# Designing a minibinder against a lysozyme inhibitor

How can a small protein grip a surface where backbone groups, greasy side chains and charges sit close together? Each polar group it buries gives up water and needs a new partner, while nonpolar groups must fit without crowding. The inhibitor of g-type lysozyme from Moraxella atlantae poses this problem along its β-strands and neighbouring loops.

Target sequence: MKKLTAYALITHAKTLKQLLTLTCLVSLASLATAASKPIEFGKGQIAATYIGKLAPRQTEQRYHLYAKRGQHMTMTLAPRPDTPEFANVGEVIAPDGSYEGGKGTRIYQGCLPTTGRYQLRVARNLMATHGGVAGYRMTVKILPPTDSRAYCK

Starting binder, 90 residues: MSLAKELFELLKEKIENDEELASKYGPLVDYENPGKADIGSPYIQVKQEGDNLKILEIDKDTGEITSIIVVDVDDDLEDLADEIVDQLKN

The predicted pose of the binder on its target:
Amino acid sequence: MKKLTAYALITHAKTLKQLLTLTCLVSLASLATAASKPIEFGKGQIAATYIGKLAPRQTEQRYHLYAKRGQHMTMTLAPRPDTPEFANVGEVIAPDGSYEGGKGTRIYQGCLPTTGRYQLRVARNLMATHGGVAGYRMTVKILPPTDSRAYCK
Amino acid sequence: MSLAKELFELLKEKIENDEELASKYGPLVDYENPGKADIGSPYIQVKQEGDNLKILEIDKDTGEITSIIVVDVDDDLEDLADEIVDQLKN
């Protein structure tokens, strides 16, 4: 009797937790629809290119990747001839919130300062925009730790 | 026809009509179900993953993916094909 009562109580609690978890995930998923996109590399791949655009009301798009301290990384932006504007603002945001970047095409080239989840930000130039579609071609290159030693200690 | 197949057909046409890329990749012979992607050739394959299309460059000697180009399925496929072709020249 005690085992049956405990089993039934555990089952009901599990069901209630599952329902609450699903509700929370749906709510979080709705908020996350504007969230960062993962940058993925294939096995042995060191470069990935993202061809995208910012809609008229969109100011930025973020990406994330995992990297180790001392890896050499580059981030570049190029315009798309098929869009009226160029999303030419970029930033590399380290796990500790520190960032480096700027305006132009060569956004970052250097040795990553910490291990963890990095964010990469592509944005329109808010001081120059006319509210048009802002296209970009983002190329991210990250060397494995062994190859990075040629550039980083 | 799938978006991956539509994009691959556009890439095939553009690559085979571009002197530099035709020299680099040769004629693209399509394989249905190439094992790693939805459609492709031994050198360039296309795979749809959710709201993205991935263009995979393959080293024919090792079979390894050497480059990935990612595009959004909500973009114009002709414009994307032109951007992809330009990227492949780099």

All structures and effects here come from computational modelling of the interface, not from measurement.

Initially, the binder's third strand pairs with the target backbone at T49 and I51. Binder D75, in a loop, forms salt bridges with target K53 and R80, while E83, D86 and Q87, on the third helix, meet target R137. Each round mutates the parent, the best binder so far.

## Round 1

D75Y + L80I + E83Y gives a large predicted loss. The model cannot place this variant reliably. Tyrosines replace the acids that paired with target K53, R80 and R137, a plausible cause, although the change at the marginal helix contact L80 may also matter.

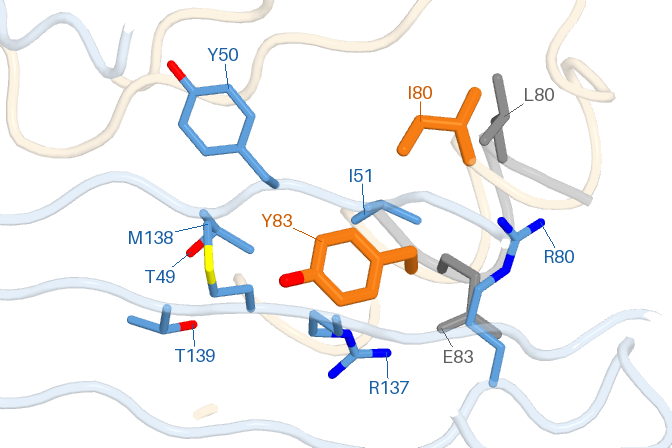
Binder E83Y and L80I, laid onto the parent's pose near target I51, R80 and R137, with old side chains gray, new ones orange and target residues blue. These views use one predicted model apiece and draw its polar contacts as dashes; the text counts only contacts that most of the models share.

## Round 2

With V70I + E83W, predicted binding is far weaker. No dependable complex emerges. In the parent, strand residue V70 lies against target Y50. Isoleucine adds little bulk there, whereas tryptophan puts a large ring in place of the acid facing target R137, making it the likelier culprit.

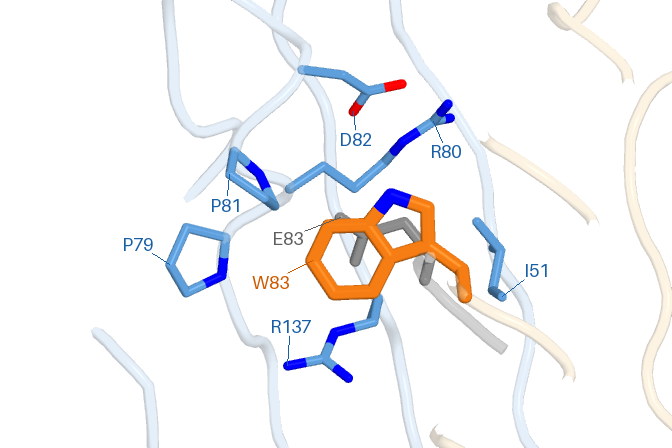
Binder E83W beside target I51, R80 and R137.

## Round 3

S67F + I69Y + D75Q produces a large predicted loss. The binding geometry is uncertain. Rings at strand positions 67 and 69 may crowd target A47, T49 and I51, and glutamine cannot keep the salt bridges of D75.

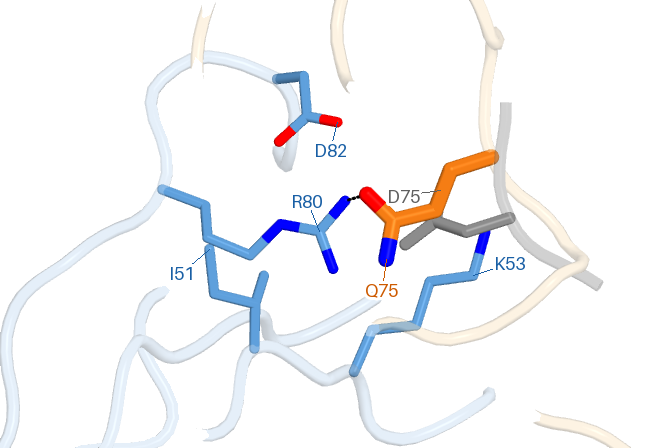
Binder D75Q near target K53, R80 and D82.

## Round 4

Predicted binding is weaker with I69T + D75E. T69 still touches target T49 and I51, but its hydroxyl may suit that spot less well than hydrocarbon does. E75 keeps the salt bridge to target R80 and loses the one to K53. Binder E83 gains a bridge to R80 but drops its hydrogen bond to target R137.

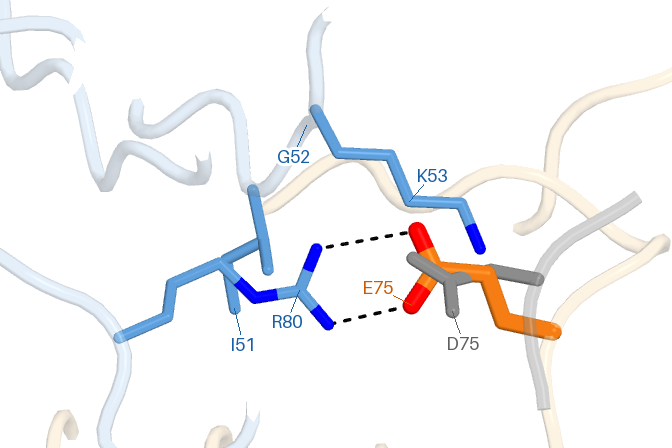
Binder D75E beside target K53 and R80.

## Round 5

P42K + T66I brings a predicted gain. Position 42, in the first strand, has no stable target contact before or after. T66 only grazed target Q45, whereas I66 forms a backbone hydrogen bond with target I46, and binder S67 settles against target A47. The longer strand pairing may outweigh the lost salt bridges to target K37 and E40. This variant becomes the parent.

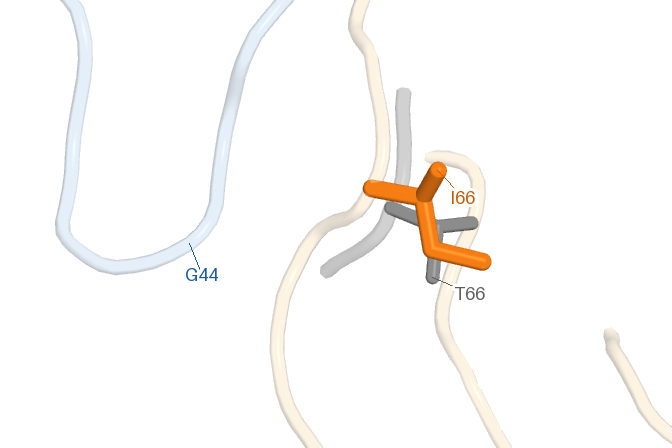
Binder T66I near target G44.

## Round 6

I66G + V70H + N90Y leads to a large predicted loss. Backbone bonds from binder 65 and 66 to target Q45 and I46 disappear, perhaps because flexible glycine frays the strand. H70 adds hydrogen bonds to target E40 and Y50, evidently without compensating. The terminal residue 90 still only brushes target R137.

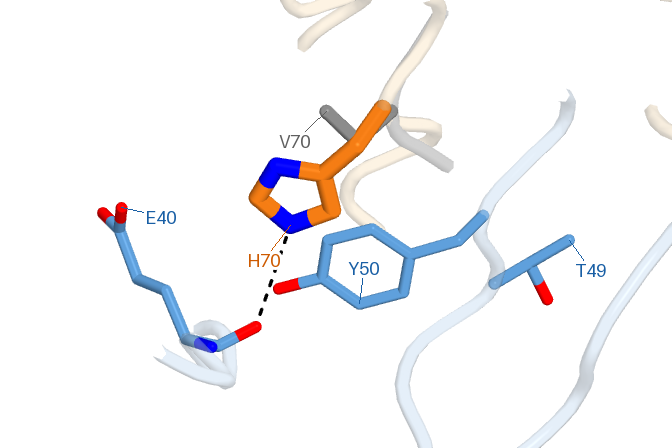
Binder V70H beside target E40, T49 and Y50.

## Round 7

E64P + I69V + E83K weakens predicted binding. Proline removes a loop salt bridge to target K43. K83 pairs with target D82 instead of R137, but sits near the positive R80. The binder shifts: V69 takes up backbone bonds to target T49 and I51, and those to Q45 and I46 are lost, suggesting a slipped strand register.

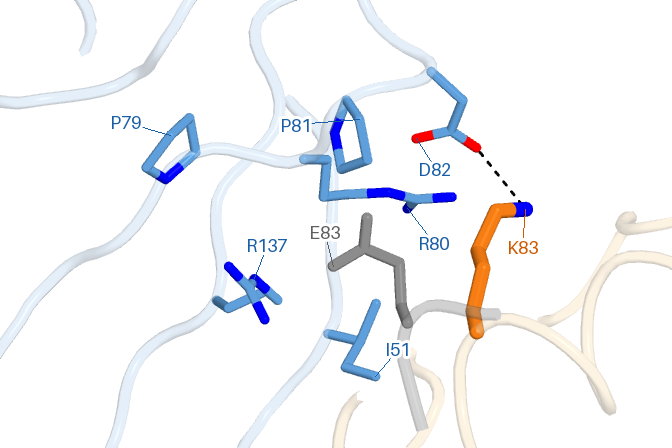
Binder E83K among target R80, D82 and R137.

## Round 8

For V71L + Q87E, the predicted loss is large. Strand residue 71 still contacts target I51. E87 keeps its hydrogen bond to target T49 but loses contact with R137, despite their opposite charges, and binder S67 leaves target A47. These changes do not readily explain so large a drop.

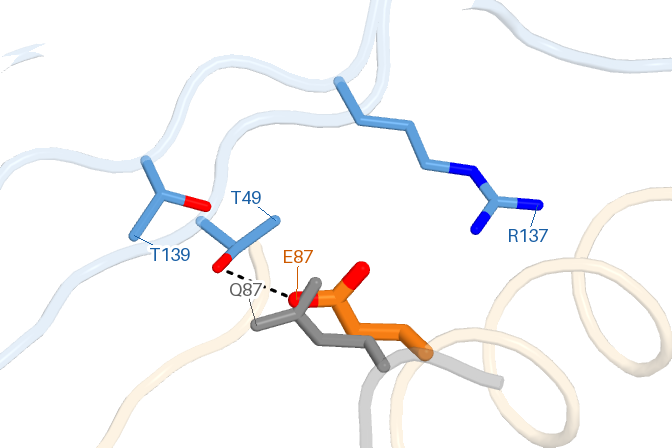
Binder Q87E near target T49, R137 and T139.

## Round 9

Predicted binding is much weaker for I66E + D75A + L80F. The model finds no convincing arrangement. Glutamate favors strands less than isoleucine does, alanine gives up the salt bridges to target K53 and R80, and phenylalanine enlarges a helix residue. Any of these could contribute.

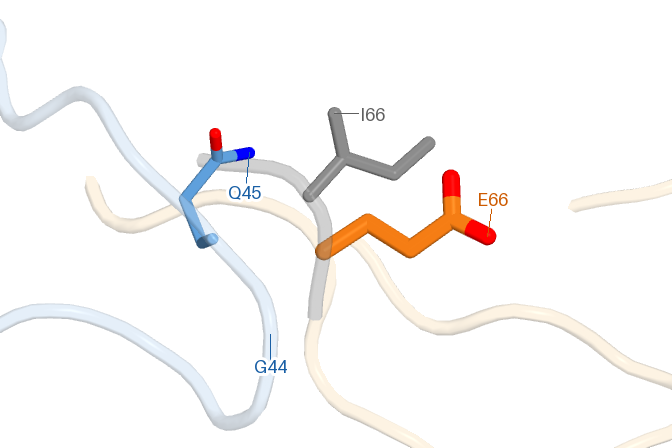
Binder I66E near target G44 and Q45.

## Round 10

V71F + N90M causes a large predicted loss. The variant cannot be positioned with confidence. N90 hardly met the target, so suspicion falls on a ring replacing the compact valine against target I51.

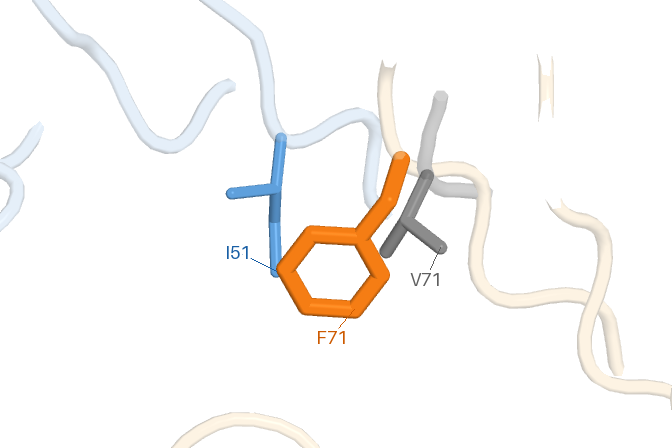
Binder V71F beside target I51.

## Round 11

S67W + E83M + Q87Y leaves predicted binding far weaker. No trustworthy complex is available to inspect. Tryptophan may be too large against target A47, while the helix gives up the E83 salt bridge and the Q87 amide at target R137.

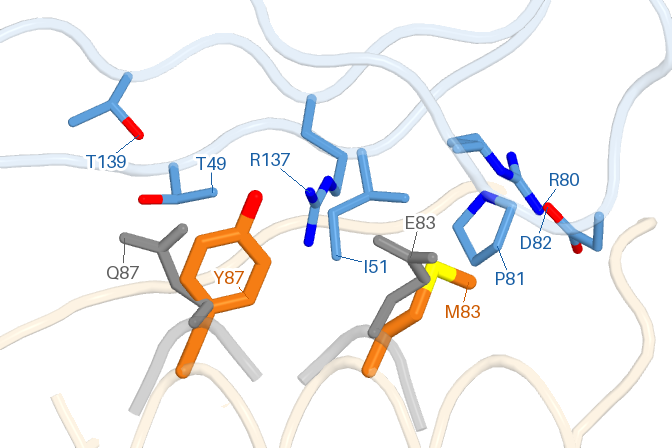
Binder E83M and Q87Y near target T49, I51, R80 and R137.

## Round 12

The result of V70I + D75S + Q87M is a predicted loss. I70 preserves the backbone pairing and the contact with target Y50. S75 loses the salt bridges to target K53 and R80, and M87 lies against target T49, I51 and R137 without glutamine's hydrogen bonds. The added nonpolar contact apparently does not repay these polar losses.

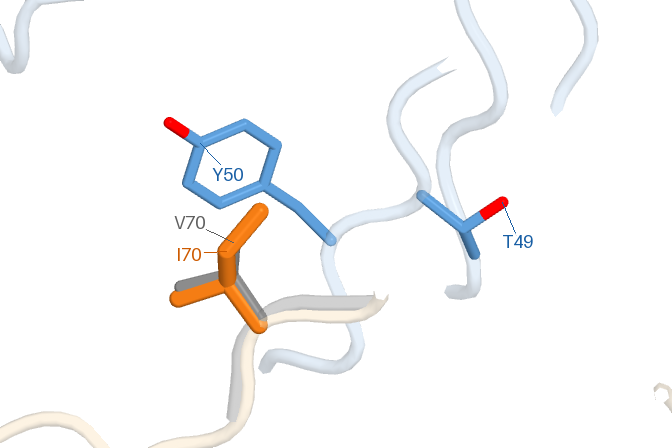
Binder V70I beside target T49 and Y50.

## Round 13

I69V + I84A + D86E yields a large predicted loss. Its placement on the target is unresolved. Trimming both isoleucines may loosen the packing between strand and helix near target I51. E86 keeps its charge but changes its reach toward target R137.

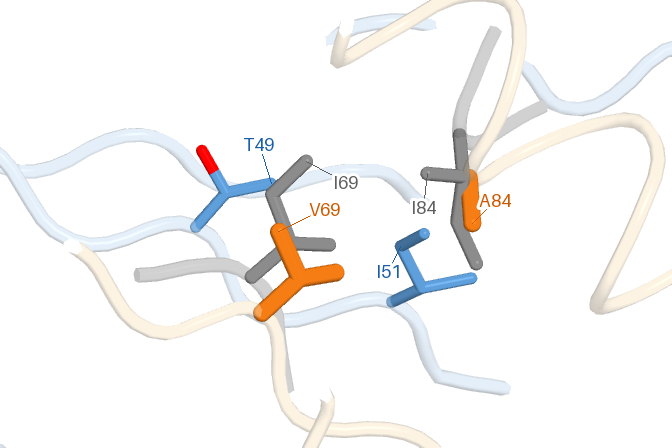
Binder I69V and I84A near target T49 and I51.

## Round 14

With L56Y + I65V + I68V, predicted binding is stronger. Position 56, in the second strand, stays clear of the target. The valines retain backbone bonds to target Q45, A47 and T49, and as β-branched residues they suit an extended chain. V68 loses contact with target A48, while binder E83 regains a hydrogen bond to target R137. The contacts offer no clear reason for the gain. All three mutations carry forward.

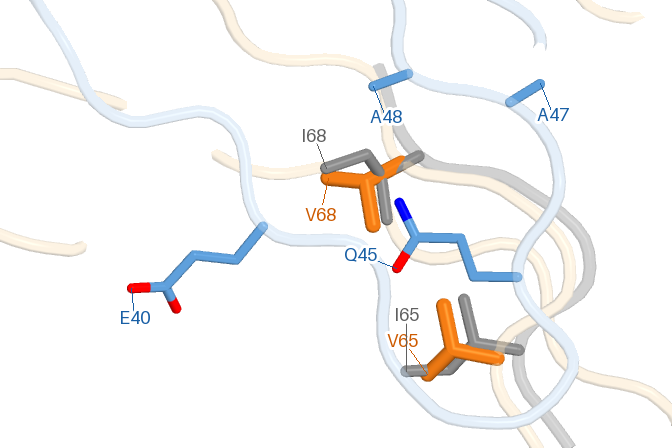
Binder I68V and I65V near target Q45, A47 and A48.

## Round 15

V29G + E64Y + D75E gives a predicted gain. Loop position 29 has no lasting target contact either way. E64 only skimmed target K43 and G44 in this parent, whereas Y64 rests against both and hydrogen-bonds to K43. E75 keeps the salt bridge to target R80 but not to K53. Binder E83 turns from target R137 toward R80 and P81, and V68 regains target A48.

D75E also appeared in the predicted loss of round 4, so its own effect is unclear, and the new tyrosine contacts are a plausible source of the gain. This variant is the new parent.

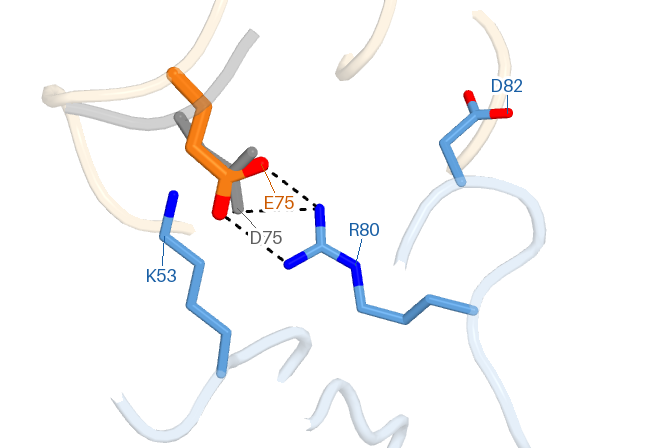
Binder D75E near target K53, R80 and D82.

## Round 16

E75Q + L80K + E83L results in a predicted loss. Neither Q75 nor K80 holds a target contact. L83 fits against target I51, R80 and P81, but the salt bridges to R80 are gone, suggesting that shape alone cannot replace charge here.

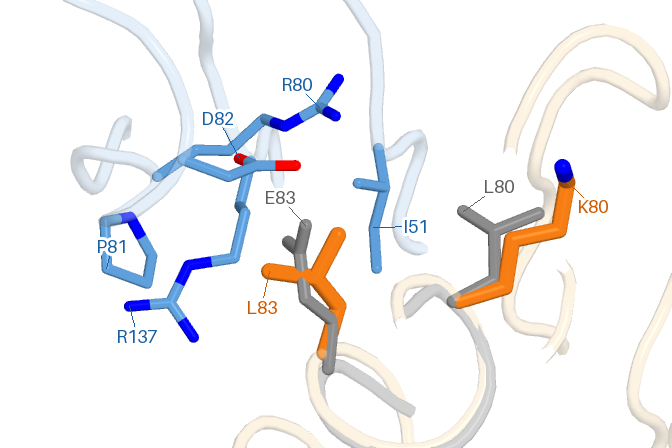
Binder E83L and L80K near target I51, R80 and P81.

## Round 17

Predicted binding is far weaker with I69L + E83Y + Q87R. The model settles on no reliable complex. Leucine reshapes the contact with target I51, tyrosine removes an acid from target R80, and R87 may repel target R137.

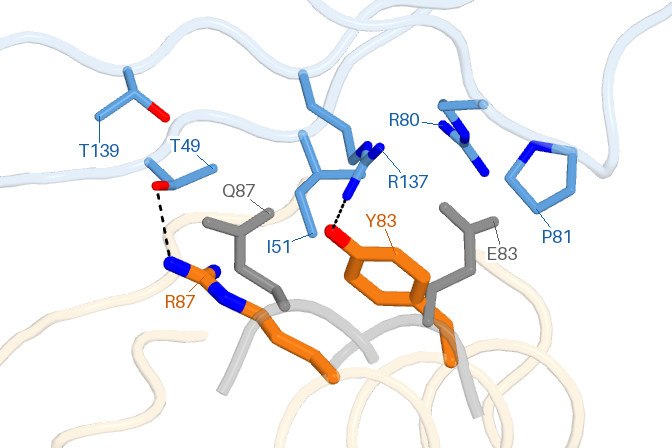
Binder E83Y and Q87R near target T49, R80 and R137.

## The resulting design

The best design overall comes from round 15 and carries V29G + P42K + L56Y + E64Y + I65V + T66I + I68V + D75E. Its predicted binding is far stronger than the starting binder's, and its interface is modelled with confidence.

Final binder: MSLAKELFELLKEKIENDEELASKYGPLGDYENPGKADIGSKYIQVKQEGDNLKIYEIDKDTGYVISVIVVDVDEDLEDLADEIVDQLKN

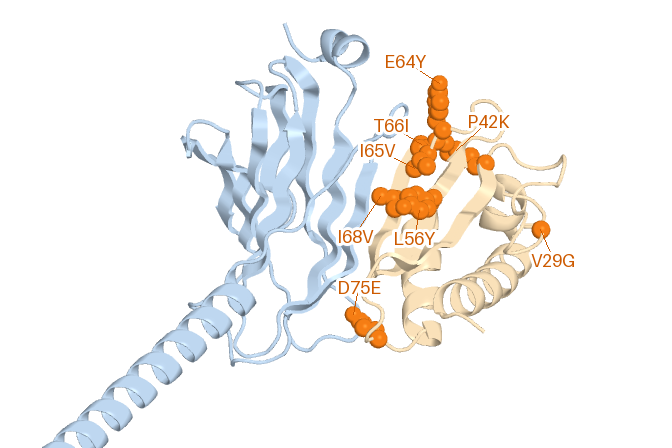
The final complex, with the target pale blue, the binder pale orange and side chains that differ from the start as orange spheres.

## What this target wants

The predictions favor a long strand pairing, with binder 65, 66, 68 and 70 bonding to the target backbone between Q45 and I51. Valine and isoleucine suit these positions, as well as 69 and 71 against target I51. They also favor a small residue at 67 against target A47, and tyrosine at 64 beside target K43.

Next to the strand, the favored binder has acids at 75 and 83 for target R80, aspartate at 86 for target R137, and glutamine at 87 against target T49.

The predictions argue against rings at 67, 69 and 71, glycine or glutamate at 66, and removing the charge at 75 or 83. Because every mutation came with others, these are patterns across variants rather than isolated effects.